# Tuning a minibinder against a Clostridium C40 peptidase

The starting design was a helical minibinder of 92 residues, modelled against a C40 family peptidase from Clostridium, or possibly one domain of it.

Target sequence: MTSDNIIAYASGFLGTRYVWGGTSPDPGFDCSGFVQYVYEHFGVHIGRTTYDQIKDGTEVSLDKLKPGDLVFFGTKQDPHHVGMYIGFGAYIHAPHTGDFIKVSPLNRSDYLTARRVM

Starting binder: DDDEDITKKLKKRFKEIKKSHFRRVDAAMENFKDKDEKIRSVKKITLFFTQVLYIFFDSMDPDRKRRFAAKFKRVLKKIKKYAKKIIKKLKD

The binder's first helix lay against target Asp4 and Asn5 and the loop residue Phe88. Its second helix touched target Ala8, Leu14 and Phe88, along with the strand residues Ile86, Ala90 and Val103.

Every structure and outcome here was a computer prediction, with nothing measured in a laboratory. Each trial made replacements in the best binder so far, called the parent sequence.

## The edges of the interface

The first trial changed binder Arg23 to Gln and Lys44 to Arg. Arg23 had formed a salt bridge with target Asp4, while Lys44 had touched target Leu14 and hydrogen-bonded to its backbone. The prediction was that this pair may render the binder far less potent than the parent sequence. The model could no longer place the binder reliably. Removing the charge opposite Asp4 was a plausible cause, but the replacements were not tested separately.

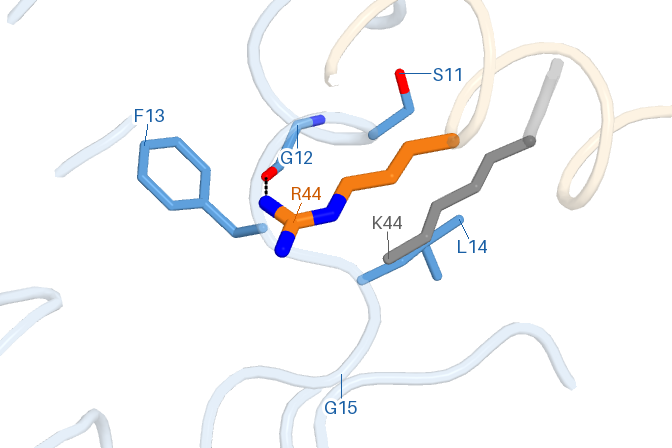
Lys44 to Arg near target Ser11, Gly12 and Leu14, with the old side chain gray, the new one orange and target residues blue. Here and below, any dashes link polar atoms that lie close in one sampled model; a bond that most other predictions lack is treated as absent in the text.

The next trial changed Leu47 to Glu, on the second helix, where leucine had made no consistent target contact. Given this replacement, the model expected improved binding, and the variant became the parent sequence. Glutamate made no lasting contact either, and Lys44 lost its hydrogen bond to target Leu14, so the contacts did not explain the gain.

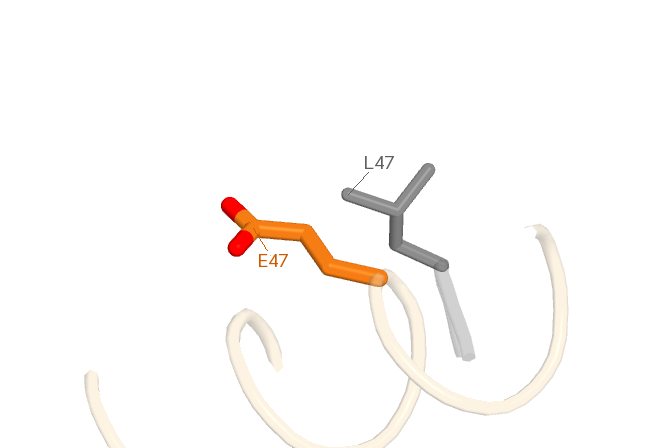
Leu47 to Glu, with no target residue near enough to draw.

## Along the target's N-terminal helix

Binder Asn31 to His was paired with Arg40 to Glu. Asn31 had hydrogen-bonded to the backbone and side chain of target Asn5, and Arg40 to the backbone of target Gly12. When both went into the binder, predicted affinity fell. His31 reached target His41 and Phe42 instead, and Glu40 made no stable contact. Either lost attachment to the target helix could have mattered.

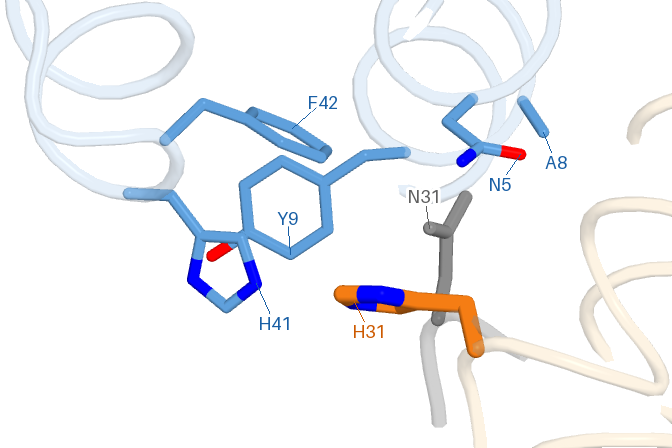
Asn31 to His among target Asn5, Tyr9, His41 and Phe42.

Another trial changed Asn31 to Gln, lengthening the amide side chain that bonded to target Asn5. This mutant was expected to bind less avidly than the parent sequence. Gln31 rested against target Asn5, Tyr9 and Phe42 without those hydrogen bonds, perhaps leaving a polar group poorly satisfied beside aromatic rings.

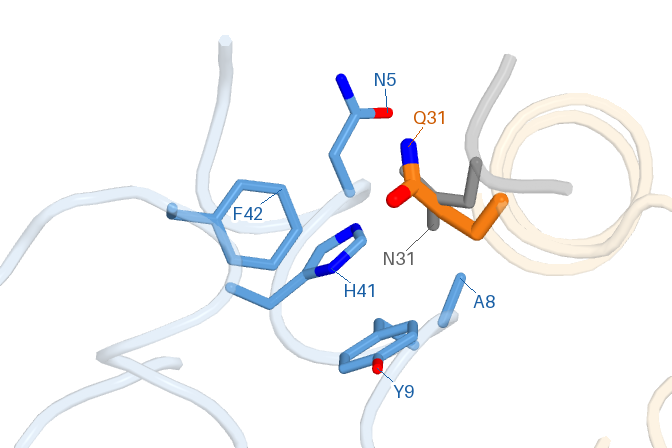
Asn31 to Gln beside target Asn5, Tyr9 and Phe42.

Binder Ala28, which only grazed target Ala8, was changed to Leu. The model suggested that this may render the binder less potent. Leu28 packed against Ala8, but binder Phe49 lost contact with target Phe88. The extra bulk may have shifted how the helices sat.

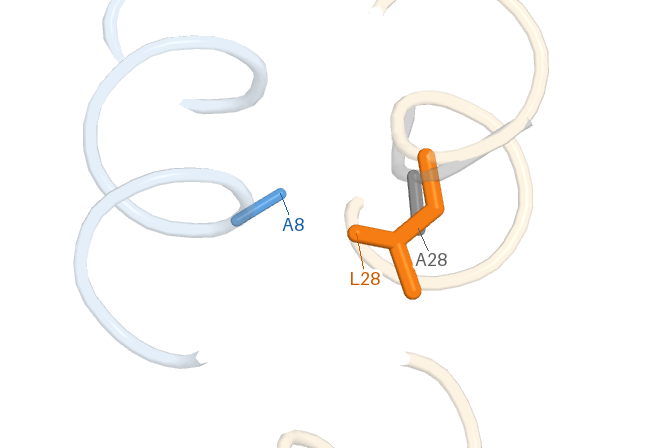
Ala28 to Leu opposite target Ala8.

Ala27 to Tyr was then combined with Lys44 to Glu. Ala27 had nestled against target Asp4 and Asn5, and Lys44 against target Leu14. Given these replacements, the model expected greatly diminished binding and found no reliable arrangement for the complex. Tyrosine may have crowded the target helix, and glutamate could not donate hydrogen bonds to backbone carbonyls as lysine could. Their separate effects remained unknown.

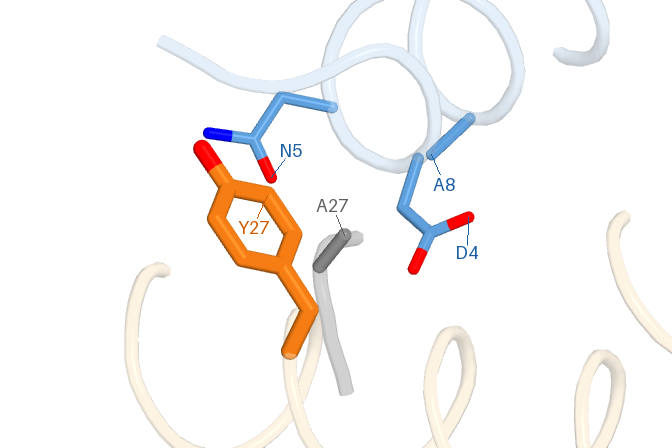
Ala27 to Tyr facing target Asp4, Asn5 and Ala8.

## The hydrophobic center and its surroundings

The next trial changed Phe48 to Leu and Ser59 to Gln, both on the second helix. Phe48 had packed against target Ile86 and Val103, whereas Ser59 had no regular partner. With both in the binder, predicted affinity rose sharply, and this became the parent sequence.

Leu48 kept those contacts and added target Ser11, while Gln59 brushed target Pro105 and Asn107. Binder Ala27 and Lys44 gained hydrogen bonds to target Asn5 and Leu14, respectively. The smaller leucine may have let the helices settle closer, although neither replacement could be credited alone.

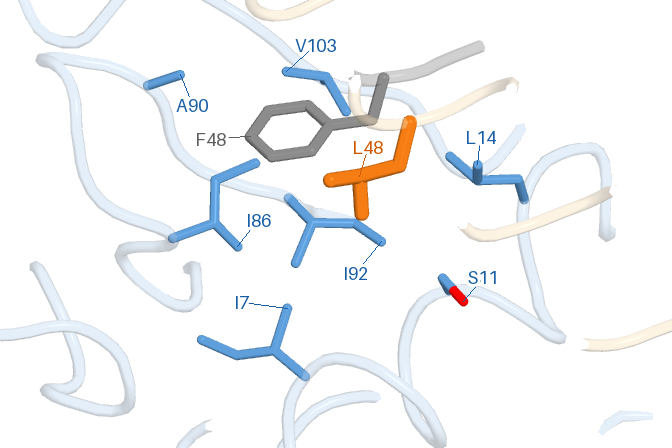
Phe48 to Leu among target Ser11, Leu14, Ile86 and Val103.

Arg13 to Pro came with Ala27 to Gly. Arg13 had leaned on target Phe88, and Ala27 on target Asp4 and Asn5. The double mutant was predicted to bind far less avidly than the parent sequence. Pro13 scarcely reached Phe88, Gly27 lost its contacts, and hydrogen bonds to Asn5 disappeared. Proline and glycine both tend to destabilize helices, so either could have loosened the first helix.

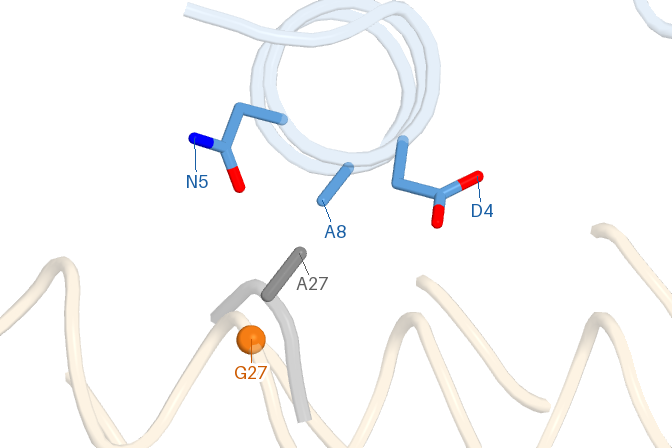
Ala27 to Gly near target Asp4, Asn5 and Ala8.

Binder Ile17 to Val and Ser20 to Leu altered residues that both touched target Phe88. In the model's view, the pair may render the binder less potent. Both new side chains still met Phe88, so the contacts offered no clear explanation.

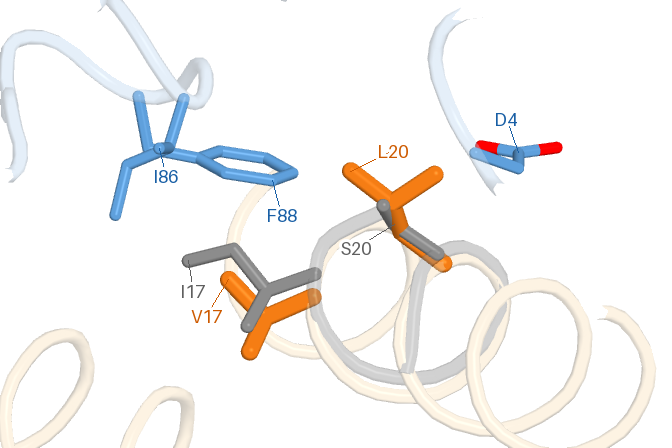
Ser20 to Leu and Ile17 to Val, with target Asp4, Ile86 and Phe88.

Glu16 to Gln was tried with Leu48 to Trp. Glu16 had touched target Phe88, and Leu48 had sat against target Ser11, Ile86 and Val103. Given this pair, the model expected severely diminished binding. Gln16 kept its contact, while Trp48 additionally reached target Ile7 and Leu14 and hydrogen-bonded to Ser11. However, binder Ala27, Asn31 and Arg40 lost hydrogen bonds to the target helix. The large ring may have wedged the surfaces apart, though it was not tested alone.

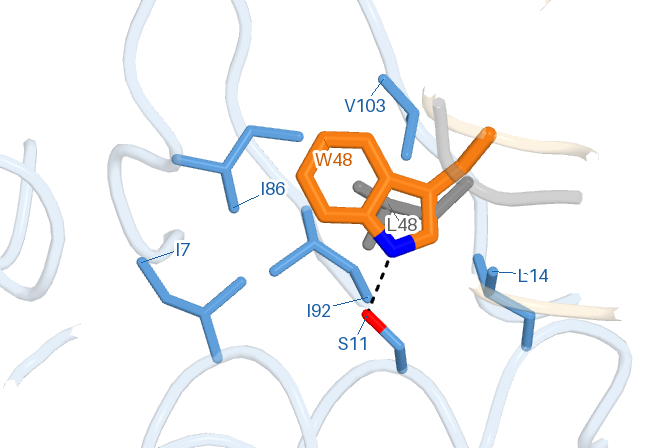
Leu48 to Trp among target Ile7, Ser11, Leu14, Ile86 and Val103.

## Around Asn5, Phe88 and the outer surface

Binder Asn31, still hydrogen-bonded to target Asn5, was changed to Met. When methionine went in, predicted affinity held about level, and the parent sequence stayed. Met31 packed against target Asn5, Ala8, Tyr9 and Phe42. Nonpolar packing apparently offset the lost hydrogen bonds, as the polar glutamine had not.

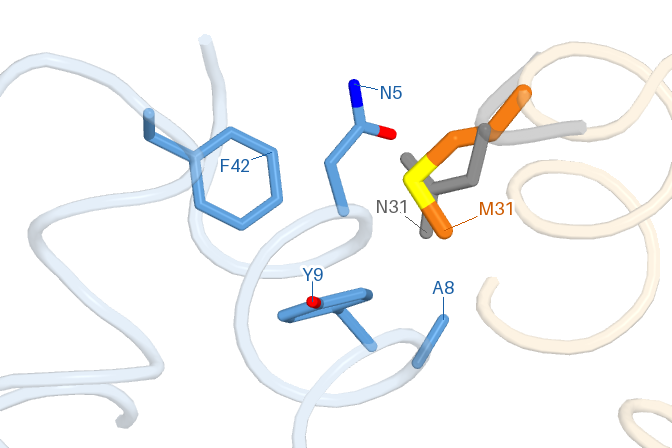
Asn31 to Met beside target Asn5, Ala8, Tyr9 and Phe42.

The following trial changed Ser20 to Trp, where the small serine had touched target Phe88. The mutant was expected to bind much less avidly than the parent sequence. Trp20 reached target Pro67 as well, but binder Arg13 left Phe88 and Arg24 lost its hydrogen bond to target Ile86. Bulk here probably displaced the first helix.

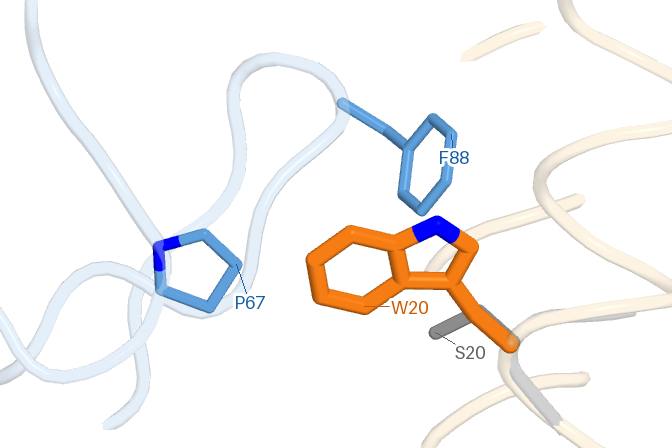
Ser20 to Trp against target Pro67 and Phe88.

Ala70 to Lys altered the binder's third helix, at a position without steady target contact. The prediction was that it may leave the binder about as potent as before, and it was not kept. Lysine also found no partner, consistent with a position outside the interface.

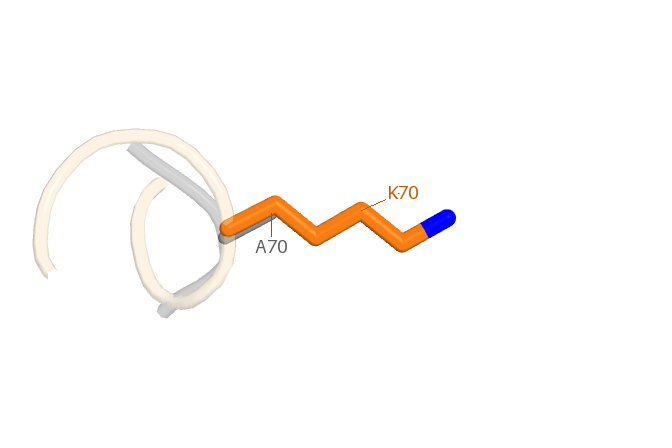
Ala70 to Lys, with no target residue within drawing range.

Binder Asn31 to Leu again replaced the amide that bonded to target Asn5. Given leucine, the model expected essentially unaltered binding, and asparagine was retained. Like methionine, Leu31 touched target Asn5, Ala8, Tyr9 and Phe42, suggesting the same exchange of hydrogen bonds for nonpolar packing.

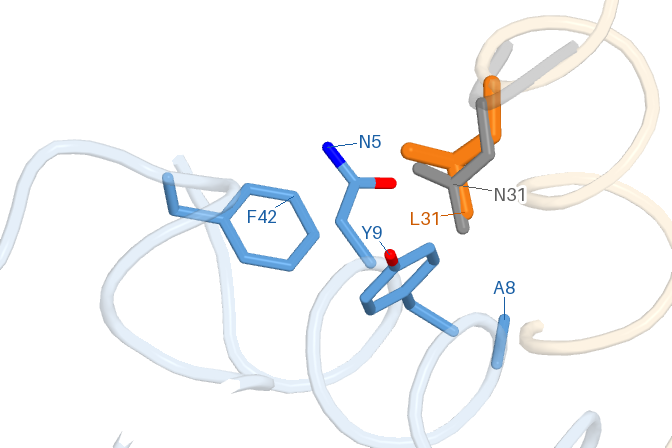
Asn31 to Leu beside target Asn5, Ala8, Tyr9 and Phe42.

On the second helix, Val52 to Tyr replaced a side chain that had packed against target Ile86 and Phe88. With tyrosine in the binder, predicted affinity fell steeply. Tyr52 hydrogen-bonded to the Phe88 backbone and touched target Phe88 and Ala90, but left Ile86, while binder Leu48 lost target Val103. The ring seemed too large to preserve the neighboring packing.

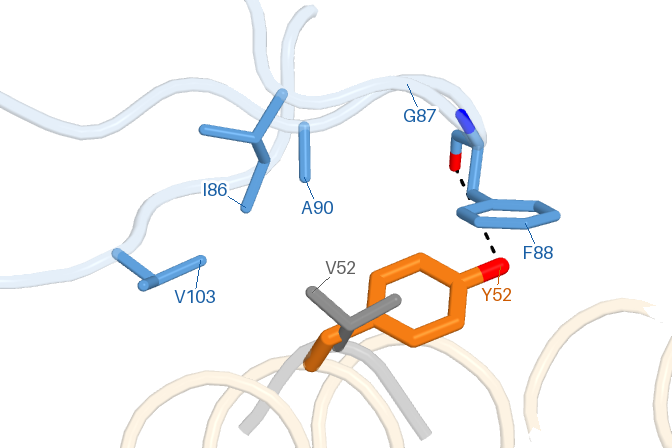
Val52 to Tyr near target Ile86, Phe88, Ala90 and Val103.

Ile17 to Val was then tried alone, shortening a side chain that touched target Phe88. This mutant was predicted to bind about as well as the parent sequence and was not adopted. Val17 kept the contact. That pointed to Ser20 to Leu as the likely liability in the earlier pair, in keeping with limited room at position 20.

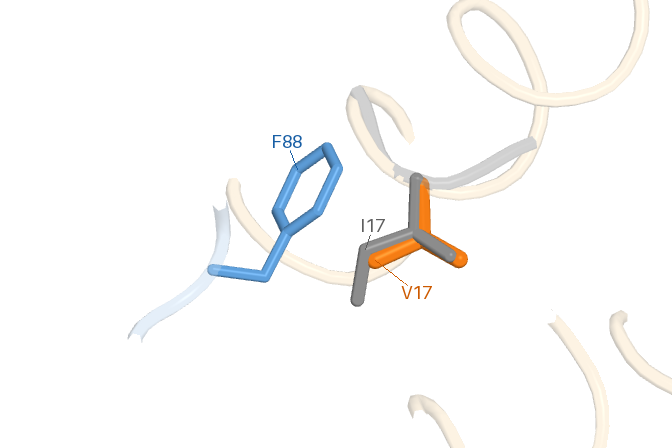
Ile17 to Val next to target Phe88.

## The helix faces near Ala8 and beyond

Binder Ala27 to Phe was combined with Asn31 to Leu. Both original residues had touched and hydrogen-bonded to target Asn5, Ala27 through its backbone, and Ala27 had also met target Asp4. The model indicated that the pair may render the binder far less potent. Phe27 touched only Asn5, Leu31 lost steady contact, and binder Phe32 left target Tyr9. Since Leu31 alone had been tolerated, phenylalanine probably pushed this end of the helix away.

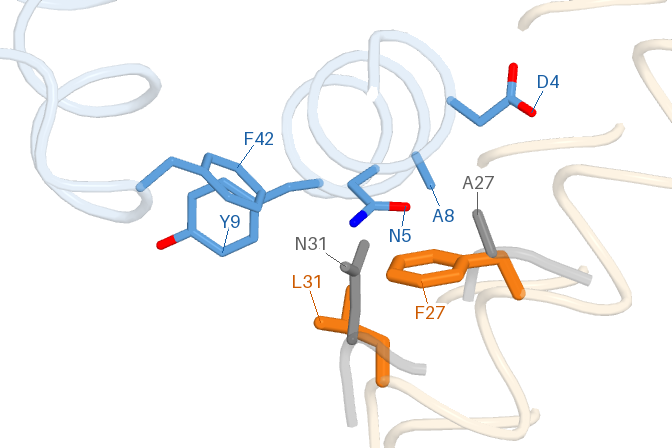
Ala27 to Phe and Asn31 to Leu, facing target Asp4, Asn5, Ala8, Tyr9 and Phe42.

Ile45 to Val trimmed a second-helix side chain that packed against target Ala8. Given this replacement, the model expected improved binding, and the variant became the parent sequence. Val45 kept the Ala8 contact, and its backbone gained a hydrogen bond to target Ser11. Removing one carbon may have allowed a closer approach.

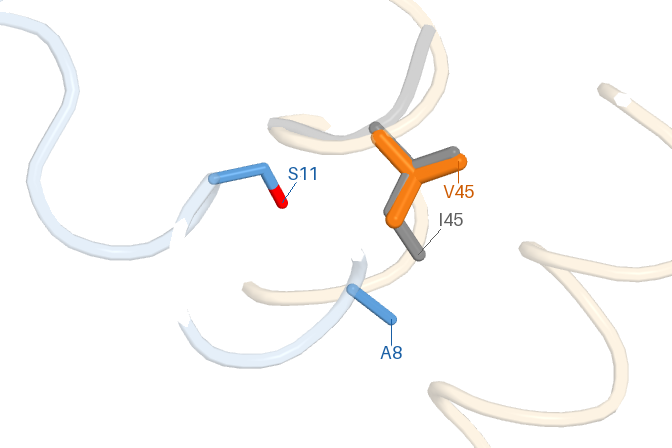
Ile45 to Val beside target Ala8 and Ser11.

Lys19 to Ala changed a first-helix residue with no persistent target contact. When alanine went in, predicted affinity held roughly steady, and the parent sequence stayed. Ala19 made no lasting contact either, suggesting that this side chain contributed little.

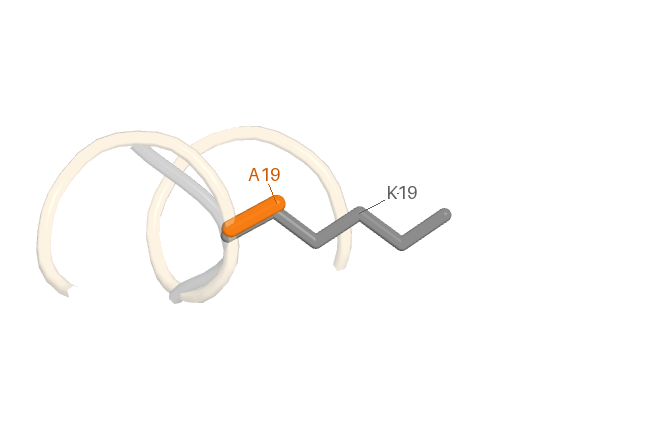
Lys19 to Ala, with no target residue close enough to show.

## What the target favored

The best design carried Ile45 to Val, Leu47 to Glu, Phe48 to Leu and Ser59 to Gln. It had a confidently modelled interface and was predicted to bind far better than the starting design.

Final binder: DDDEDITKKLKKRFKEIKKSHFRRVDAAMENFKDKDEKIRSVKKVTELFTQVLYIFFDQMDPDRKRRFAAKFKRVLKKIKKYAKKIIKKLKD

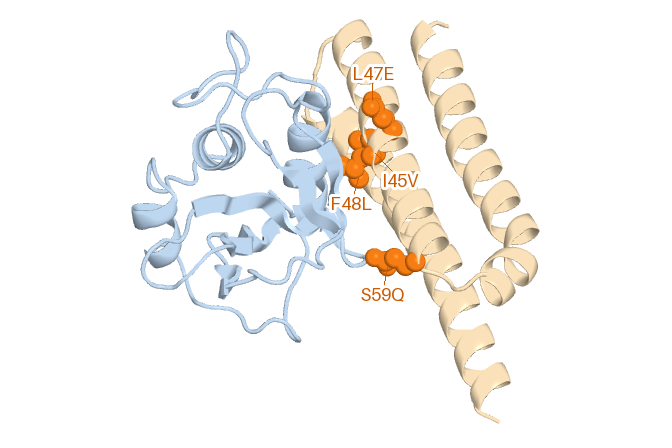
The final complex, with the target pale blue, the binder pale orange and side chains that differ from the start as orange spheres.

The predictions favored modest aliphatic side chains at the center: binder Val45 against target Ala8, Leu48 against Ile7, Ser11, Ile86 and Val103, and Val52 against Phe88. They favored small residues at binder positions 20, 27 and 28, while position 17 accepted isoleucine or valine.

Polar contacts framed this core. Binder Arg23 and Arg24 formed salt bridges with target Asp4, Glu30 and Asn31 hydrogen-bonded to Asn5, and Arg40 and Lys44 bonded to the backbone at Gly12 and Leu14. Most were never varied alone, so their individual importance remained uncertain. Position 31 tolerated methionine or leucine but not glutamine. At the rim, glutamate was preferred over leucine at position 47 and touched target Leu14 in the final model.

Above all, the predictions argued against large aromatic residues at binder positions 20, 27, 48 and 52, and cautioned against proline or glycine in the first helix. Added bulk often gained a local contact while costing others, and this target appeared to favor side chains that let both helices lie close.